# Reading an antibody interface with a UPF0235 protein

A glutamate sits on a loop of the UPF0235 protein CK551_01920 from Planctomycetota, and in the starting model an antibody Fv surrounds it with hydrogen-bond donors. The trials below alter that Fv, each beginning from the best design so far, called the template. Nothing here is measured: the structures are predictions, and every judgment about binding is drawn from them.

Target sequence, possibly one domain of the protein: MPKIALHPDGLVLSIRVQPGARKNSIHGVHDGALKVSVQAAPEDGKANDAIMELLKKSLSIKRNQIEMLSGQTSRNKKILIRELKLEELAQKIHTLI

Starting Fv: VH: QVQLQQSGPELVRPGASVKISCKASGYTFTSYLMNWVKQRPGQGLEWIGWISPRSGNTKYNEKFKGKATLTVDKSSSTAFMQLSSLTSEDSAVYFCATQIYRYLTYWGQGTTVTVSS VL: DIVMTQAAFSNPVTLGTSASISCRSSKSVTYSEEIILLYWYLQRPGQSPQLLIYRGSIRFSGVPDRFSGSGSGTDFALRISRVEAEDVGVYYCGQGLASPDTFGTGTKLELK

Here is the predicted structure of the unmutated complex.
Amino acid sequence: MPKIALHPDGLVLSIRVQPGARKNSIHGVHDGALKVSVQAAPEDGKANDAIMELLKKSLSIKRNQIEMLSGQTSRNKKILIRELKLEELAQKIHTLI
Amino acid sequence: QVQLQQSGPELVRPGASVKISCKASGYTFTSYLMNWVKQRPGQGLEWIGWISPRSGNTKYNEKFKGKATLTVDKSSSTAFMQLSSLTSEDSAVYFCATQIYRYLTYWGQGTTVTVSS
Amino acid sequence: DIVMTQAAFSNPVTLGTSASISCRSSKSVTYSEEIILLYWYLQRPGQSPQLLIYRGSIRFSGVPDRFSGSGSGTDFALRISRVEAEDVGVYYCGQGLASPDTFGTGTKLELK
Repeated sequence: MPKIALHPDGLVLSIRVQPGARKNSIHGVHDGALKVSVQAAPEDGKANDAIMELLKKSLSIKRNQIEMLSGQTSRNKKILIRELKLEELAQKIHTLI
Repeated sequence: QVQLQQSGPELVRPGASVKISCKASGYTFTSYLMNWVKQRPGQGLEWIGWISPRSGNTKYNEKFKGKATLTVDKSSSTAFMQLSSLTSEDSAVYFCATQIYRYLTYWGQGTTVTVSS
Repeated sequence: DIVMTQAAFSNPVTLGTSASISCRSSKSVTYSEEIILLYWYLQRPGQSPQLLIYRGSIRFSGVPDRFSGSGSGTDFALRISRVEAEDVGVYYCGQGLASPDTFGTGTKLELK
């Protein structure tokens, strides 16, 4: 299971991104971070948009529940997820890894 | 100083609806979930649900789906709960409570709803 | 739903002595042994609940240091040292790990 941290506004999920992959997918955990692959190239906002859409869809949450807190230009990103209990997020992630 | 001011007591007949208000001050209303909690006399606390003033999203305890409807008015910093199809089981004190830092931090003074024939 | 269990009454206490209130959850409210989503509230007579302790052991702002929380997993306690008259009321534990939020039925603290 990836590390889930508490935040005043929700829960923080660490992700490790592999851009330029053949498919958009969520697969496994590396060093406490959820591993995420996206097809989009790393140097523009398309990779970040693809990551957010993949997370939204895979976790079955609304776009307004999810925000990138840090790592906009890094493969190590921190994602804020609002309006979700910790157990709910943990269960959703468990089904993906 | 955070303050949640709830509307006054309600005496209603079975089958009617009632709408309770909760006016917030002393914090950024849109930043935190507003929760509602039921307390019957001599009983514990039951969580009803929350509404996000930021997004309009809601979450309900399954026990209260169809009974409670949560709304907000951002311009007046006021949250509302409507209870429908009232029965004697709905007679209780109802609290609003802010969810700051993932816990119910500040509570309103409570609104007593009495359902009688 | 996670059931929170409390005894309805504490042993009556003398002013200035210690009291302890227990809470047990039907399922762990500790995530990854680091995050405890257990809370303590006091409801004084005629008042709304007020937050005392969050994350199992952290006092909320303005709460005197004679209140302390302990425990993990499924077994928790609230300890009140040097009990004062203003401490009379009903103490609730609650959990925020899983939806729905759930609370114990409350433990009434009484003075001798």

Numbering runs sequentially along each chain, without an antibody scheme. Binder residues are marked VH or VL.

The glutamate is target E83, which faces CDR-H2. Nearby, a target helix carries L86, E87, E88 and A90, while strand residues I4, L6 and L11 offer hydrophobic surface. The light-chain loops lie across the helix and strand, and CDR-H3 reaches the target loop containing P8.

## Trial 1

What does VL L97F, in CDR-L3, do to the complex?

Result: The calculation strongly favors it, and it becomes the template. Leucine and phenylalanine both rest against target L86 and E87, and both make a main-chain hydrogen bond with E87. The partners stay the same, so the gain may come from a broad, flat ring covering the start of the helix more fully.

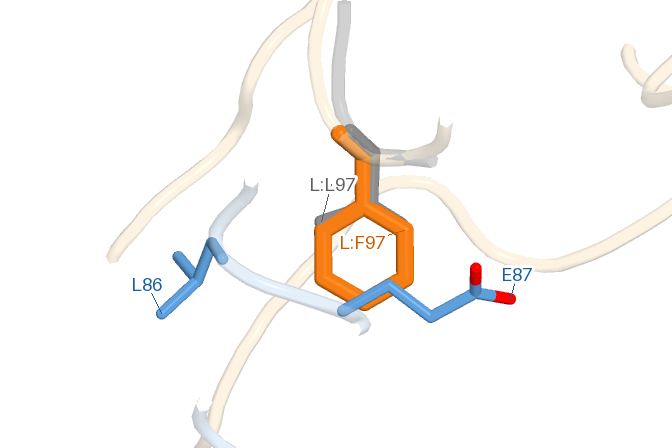
VL L97F beside target L86 and E87, with the old side chain gray, the new one orange and target residues blue. In every panel, a dashed line is a polar contact in that particular model; the text follows the consensus of the predictions, so the two can differ.

## Trial 2

How does VL Y31I + F97I, in CDR-L1 and CDR-L3, compare with the template?

Result: It ranks far worse and is discarded. The variant cannot be placed reliably, so its contacts are unknown. In the template, VL Y31 touches target M1, I4, L86 and A90 and hydrogen-bonds to the P2 backbone, while VL F97 covers L86 and E87. Isoleucine is shorter, branched near the backbone and lacks a hydroxyl. It may fill these sites poorly, though the two changes cannot be judged separately.

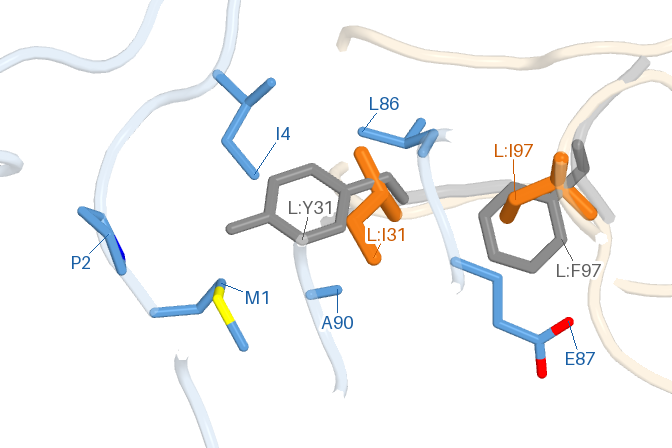
VL Y31I + F97I with target M1, P2, I4, L86, E87 and A90.

## Trial 3

What follows from placing aromatics in CDR-L1 and CDR-L3 with VL K27Y + F97W?

Result: The pair is predicted to be deleterious, and the template stands. Neither lysine nor tyrosine at VL 27 holds a consistent contact in this comparison. Tryptophan retains the contacts of VL F97, and VL G96 gains a backbone hydrogen bond to target K85, but VL I35 loses touch with target L86. The larger ring may shift its neighbors, although a cost from VL K27Y remains possible.

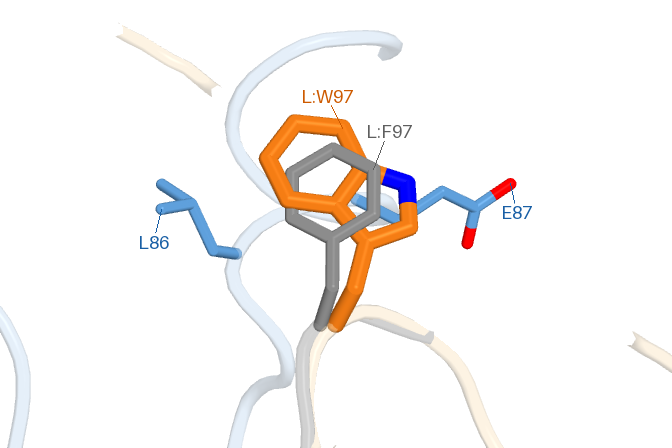
VL F97W beside target L86 and E87.

## Trial 4

What is the effect of VL R55L + S99V, which puts hydrophobic residues in CDR-L2 and CDR-L3?

Result: This is predicted to destabilize the complex greatly and is dropped. Leucine at VL 55 meets target L6, as arginine does. VL S99 only grazes target K85 and E87, whereas valine leans against K85 and E88. Farther away, VH R54 loses its salt bridge to target E83 and its hydrogen bond to the N64 backbone, and VH I100 leaves target P8. The added contact may come at the price of a shifted Fv.

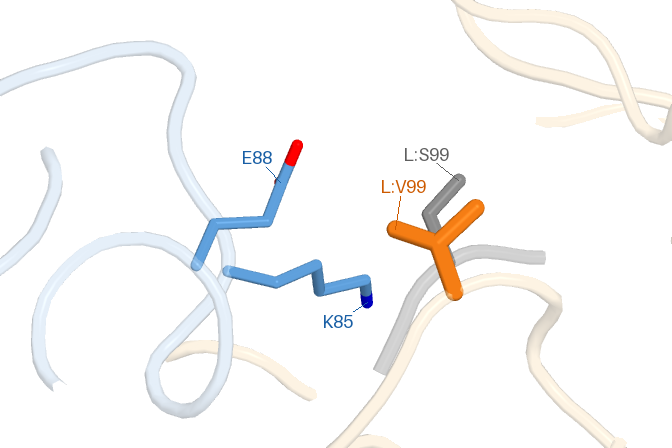
VL S99V with target K85 and E88.

## Trial 5

How does the design respond to VH R102L + VL D101A, which removes a charge from each CDR3?

Result: The calculation finds it highly damaging, and it is not kept. No dependable binding geometry emerges. In the template, VH R102 lies along target L6, G10 and L11, close to the like charge of K85, while VL D101 forms a salt bridge with K85. Alanine cannot make that bridge, and leucine has no polar tip to offer the nearby backbone. Either loss could matter.

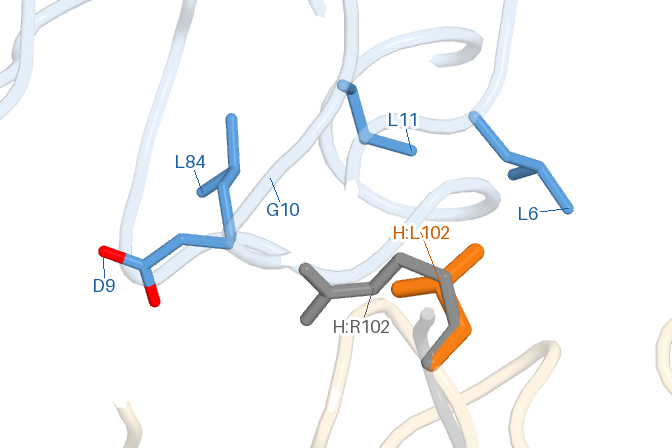
VH R102L, laid onto the template's pose, with target L6, D9, G10, L11 and L84.

## Trial 6

Where does VH S55N + VL R55I, one change in each CDR2, rank?

Result: Far worse than the template, which stays. The model settles on no trustworthy pose. VH S55 normally donates a hydrogen bond to target E83, and VL R55 touches target L6. Asparagine can also donate, but its longer reach may not suit the space around the glutamate. Branched isoleucine may likewise replace a flexible arginine poorly.

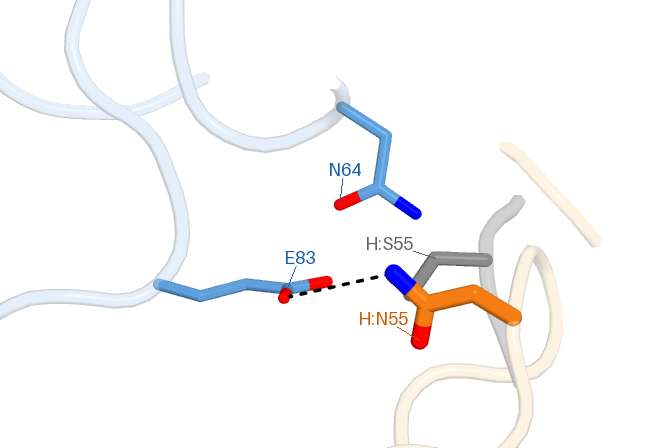
VH S55N near target N64 and E83.

## Trial 7

What happens with VH Y101G + VL I35N, in CDR-H3 and CDR-L1?

Result: The pair is predicted to be beneficial and forms the new template. Glycine gives up the tyrosine's contacts with target H7 and P8 but preserves the main-chain hydrogen bond with P8. VH I100 also loses its contact with P8. At VL 35, asparagine still touches target L6 and L86 and adds a hydrogen bond to the I4 backbone. Satisfying a strand's polar backbone could explain the gain, but so could reduced crowding in CDR-H3.

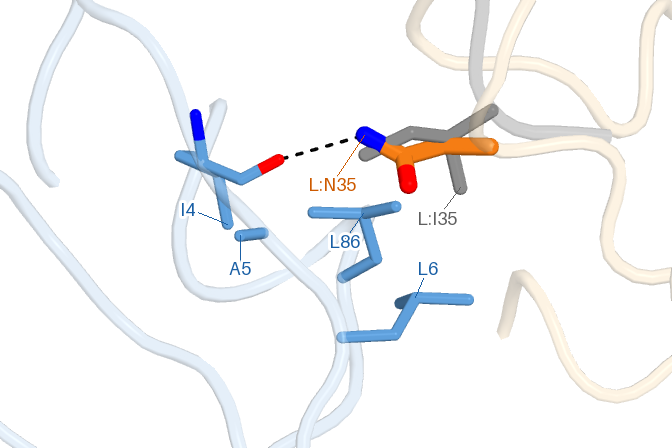
VL I35N with target I4, A5, L6 and L86.

## Trial 8

What does shortening that CDR-L1 residue through VL N35S do?

Result: It is predicted to be neutral, and asparagine is retained. Serine keeps the hydrogen bond to the target I4 backbone and the contact with L6, but no longer reaches L86. This suggests that the L86 contact is dispensable from this position and that either small polar side chain can serve.

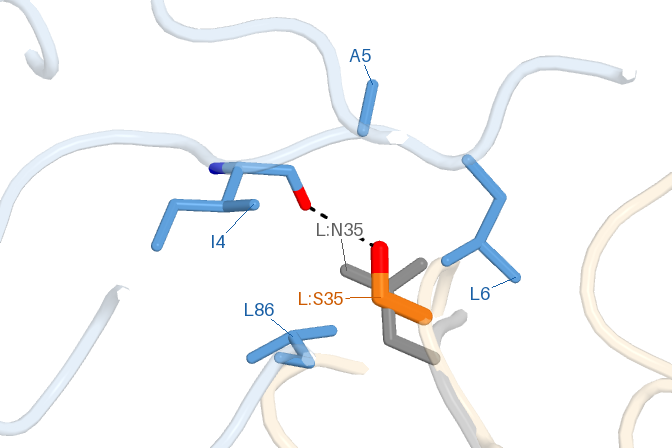
VL N35S with target I4, A5, L6 and L86.

## Trial 9

How do the two CDR3 loops take VH G101E + VL F97L?

Result: The calculation strongly disfavors the pair, so neither is carried forward. Glutamate keeps the main-chain bond with target P8 and adds contact with L6 and H7, and VH I100 returns to P8. However, VH R102 loses target L6 and G10 and sits near the positive K85, while VL N35 also loses L6. Leucine at VL 97 keeps the same partners as phenylalanine, but it reverses the gain of trial 1 and probably accounts for part of the decline.

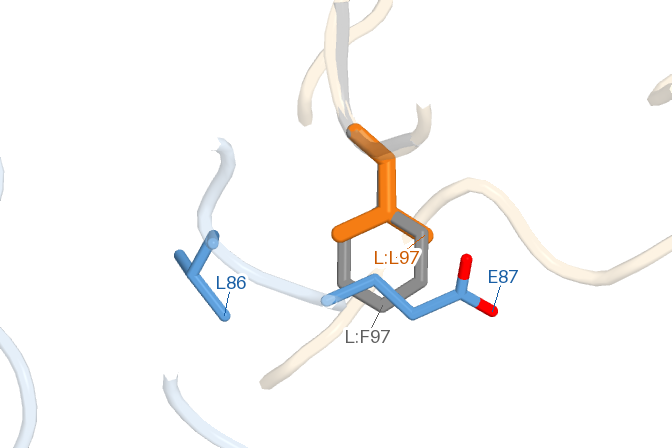
VL F97L beside target L86 and E87.

## Trial 10

What comes of VL G96R, in CDR-L3?

Result: It is predicted to be severely deleterious and is set aside. The variant has no convincing placement on the target. VL G96 only brushes target K85, and arginine would introduce both bulk and positive charge near that lysine. Crowding, repulsion or loss of a backbone shape available to glycine could each be responsible.

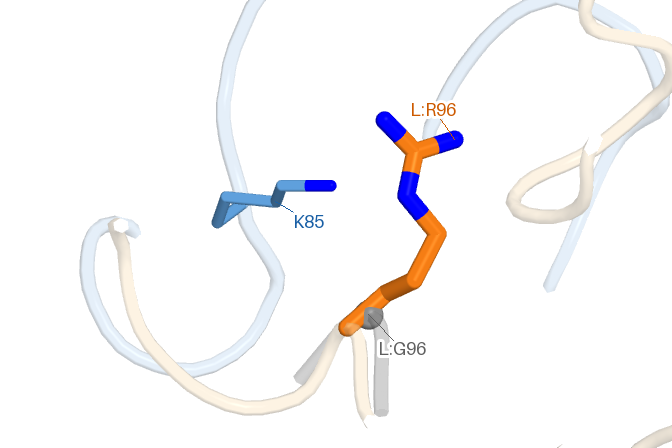
VL G96R, laid onto the template's pose, near target K85.

## Trial 11

How does CDR-H2 fare with VH W50N + S52N?

Result: The variant ranks much worse, leaving the template in place. VH W50 lies against target E83, and asparagine there makes no lasting contact. At VH 52, asparagine keeps the serine's hydrogen bond to E83 but loses its close packing. VH R54 also lets go of target N64 and R82, and VH Y32 of target P8. The glutamate seems to need a fitted enclosure as well as donors.

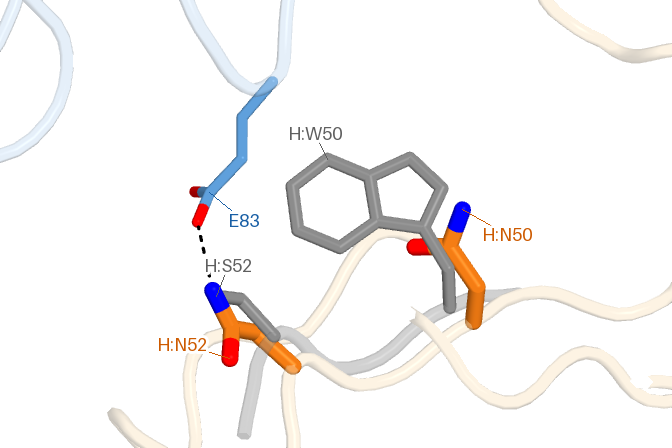
VH W50N + S52N around target E83.

## Trial 12

What does the single CDR-H2 change VH N57Y do?

Result: It is predicted to destabilize the complex substantially and is rejected. The asparagine hydrogen-bonds to target K62 and E83 and also nestles against E83. Tyrosine lies against K62 and N64 but makes neither bond. With only one change involved, this is good evidence that the calculation prefers a compact polar link here to aromatic surface.

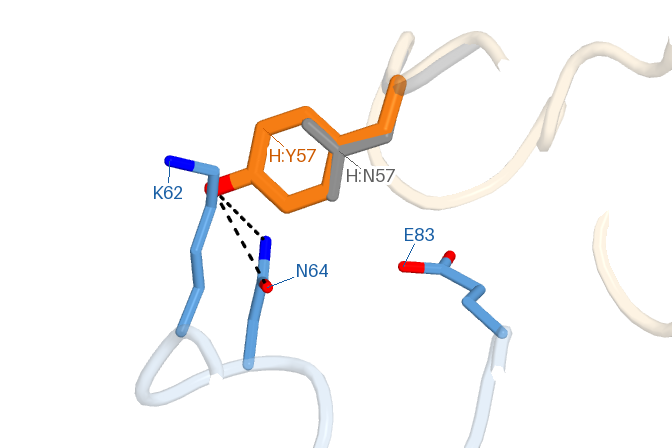
VH N57Y with target K62, N64 and E83.

## Trial 13

How is VH S52W + S55T, also in CDR-H2, judged?

Result: It is predicted to be very damaging, and both serines stay. The complex is too uncertain for new contacts to be read. In the template, both hydroxyls bond to target E83. Tryptophan probably overfills the space at VH 52, while threonine keeps a hydroxyl but adds a methyl whose effect is not isolated.

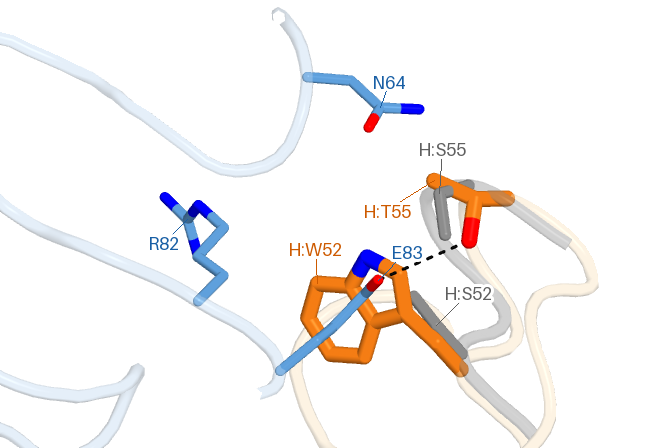
VH S52W + S55T with target N64, R82 and E83.

## Trial 14

What is the outcome of VH R102Q + Y103E, in CDR-H3?

Result: The pair is predicted to be advantageous and becomes the template. VH R102 touches target L6 and G10 and hydrogen-bonds to the L84 backbone. Glutamine keeps the L6 contact and bonds instead to the backbone of H7 and G10. A neutral amide may suit this loop while avoiding repulsion from target K85. Neither residue at VH 103 makes a persistent contact, so the contacts do not reveal that change's share.

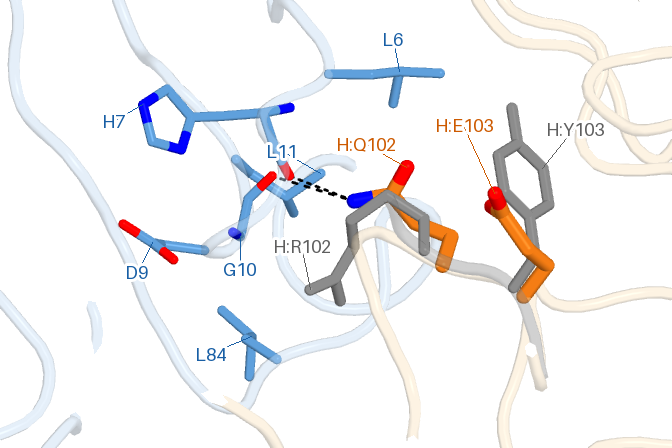
VH R102Q + Y103E with target L6, H7, D9, G10, L11 and L84.

## Trial 15

What do the polar CDR-L3 changes VL F97E + A98N bring?

Result: They are heavily disfavored by the calculation and go no further. Glutamate keeps the main-chain bond with target E87, but loses L86 and puts a negative charge beside E87's own. Asparagine at VL 98 touches E87 just as alanine does, and VH Q102 loses target L6. Lost hydrophobic cover and charge repulsion are the likeliest causes.

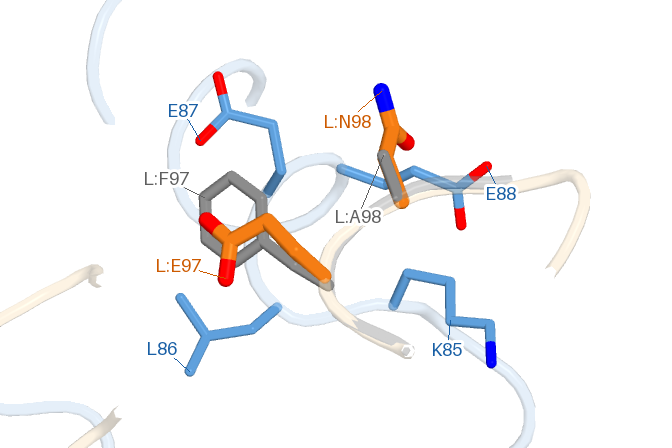
VL F97E + A98N with target K85, L86, E87 and E88.

## Trial 16

How does a large ring in CDR-H3, introduced by VH Q102W, compare?

Result: It ranks worse, so glutamine remains. Tryptophan spreads over target L6, G10, L11, L84 and K85 and keeps the bond to the H7 backbone. The bond to G10 disappears, as does the contact between VH Y32 and target P8. Matching the loop's polar groups appears to be worth more here than covering extra surface.

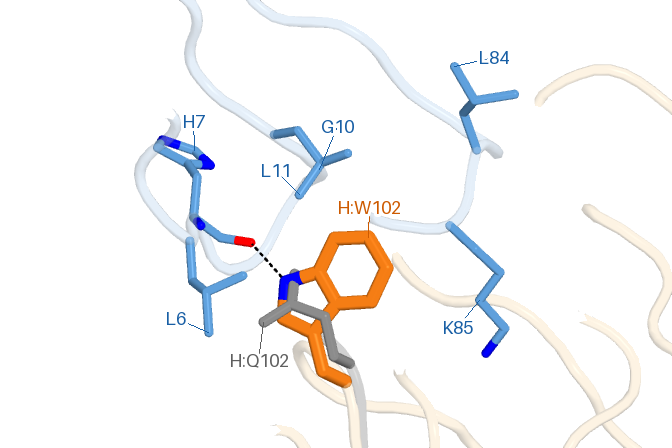
VH Q102W with target L6, H7, G10, L11, L84 and K85.

## Trial 17

What is predicted for VH R54Y + VL D101S, in CDR-H2 and CDR-L3?

Result: The pair is predicted to be deleterious and is not adopted. Tyrosine touches target N64 and R82 and removes the like-charge encounter with R82, but forfeits the arginine's salt bridge to E83 and its bond to the N64 backbone. At VL 101, serine reduces the salt bridge with target K85 to a hydrogen bond. The lost charge pairs plausibly outweigh the relieved repulsion.

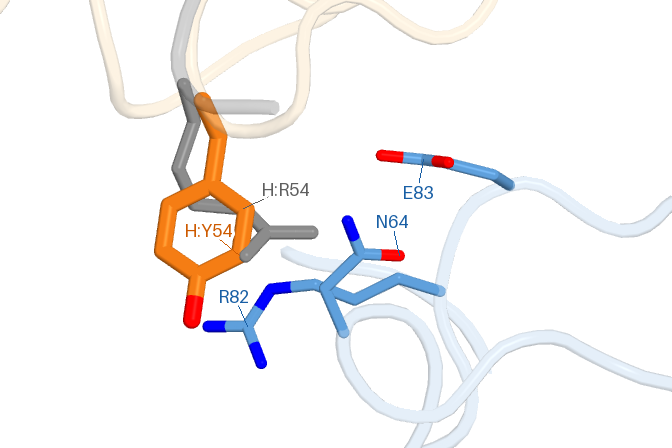
VH R54Y with target N64, R82 and E83.

## Trial 18

How does VH Y32V + VL G96W, in CDR-H1 and CDR-L3, perform?

Result: It ranks far worse, and the template is unchanged. VH Y32 rests against target P8, a typical pairing of aromatic ring and proline, which valine does not maintain. Despite its size, tryptophan at VL 96 only skims target K85, as glycine does. VH N57 also loses its packing against target E83. Both the missing ring and the added bulk may contribute.

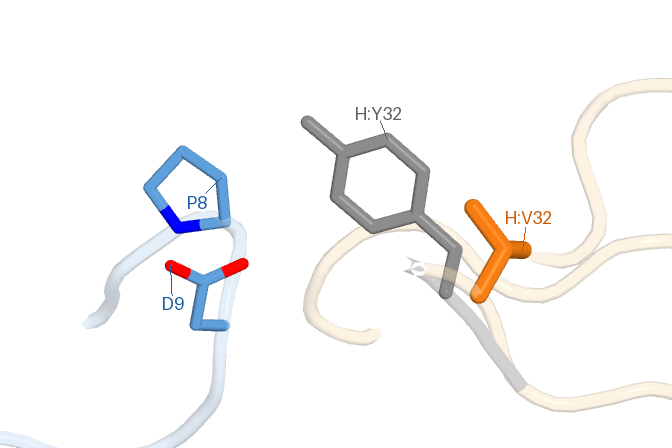
VH Y32V near target P8 and D9.

## What this target wants from a binder

The best design is the template from trial 14, carrying VH Y101G + R102Q + Y103E and VL I35N + L97F. It ranks far better than the start, and its interface is predicted with confidence.

Final Fv: VH: QVQLQQSGPELVRPGASVKISCKASGYTFTSYLMNWVKQRPGQGLEWIGWISPRSGNTKYNEKFKGKATLTVDKSSSTAFMQLSSLTSEDSAVYFCATQIGQELTYWGQGTTVTVSS VL: DIVMTQAAFSNPVTLGTSASISCRSSKSVTYSEENILLYWYLQRPGQSPQLLIYRGSIRFSGVPDRFSGSGSGTDFALRISRVEAEDVGVYYCGQGFASPDTFGTGTKLELK

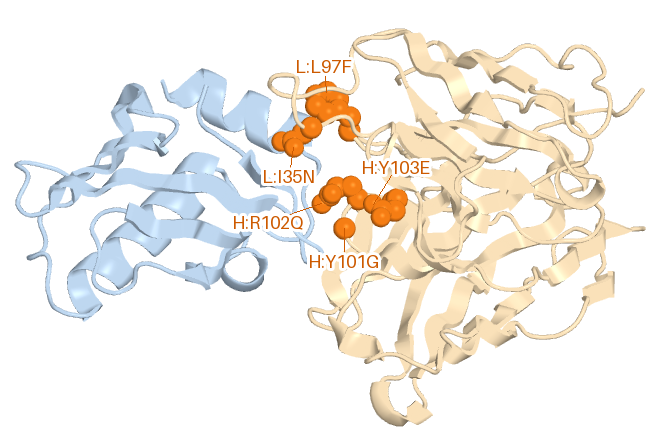
The whole final complex, with the target pale blue, the binder pale orange and side chains that differ from the start shown as orange spheres.

Around target E83, the predictions favor a snug polar enclosure: small donors at VH S52, S55 and N57, a positive charge at VH R54, and the ring of VH W50 alongside. Over target L86 and E87 they favor phenylalanine at VL 97, with VL Y31 covering I4, L86 and A90. Salt bridges complete the modelled interface, linking VL D101 to target K85, VL K27 to E87 and VH K59 to E88, though none is tested alone.

Along the target's N-terminal strand and loop, the predictions favor side chains that bond to backbone: asparagine or serine at VL 35 and glutamine at VH 102. The best design also keeps glycine at VH 101 and sets VH Y32 against target P8.

The calculations argue against bulky replacements around target E83, large side chains at VL 96, negative charge facing target E87, and trading hydrogen bonds for a wider contact area. Preferences drawn from paired changes are less certain than those from single ones.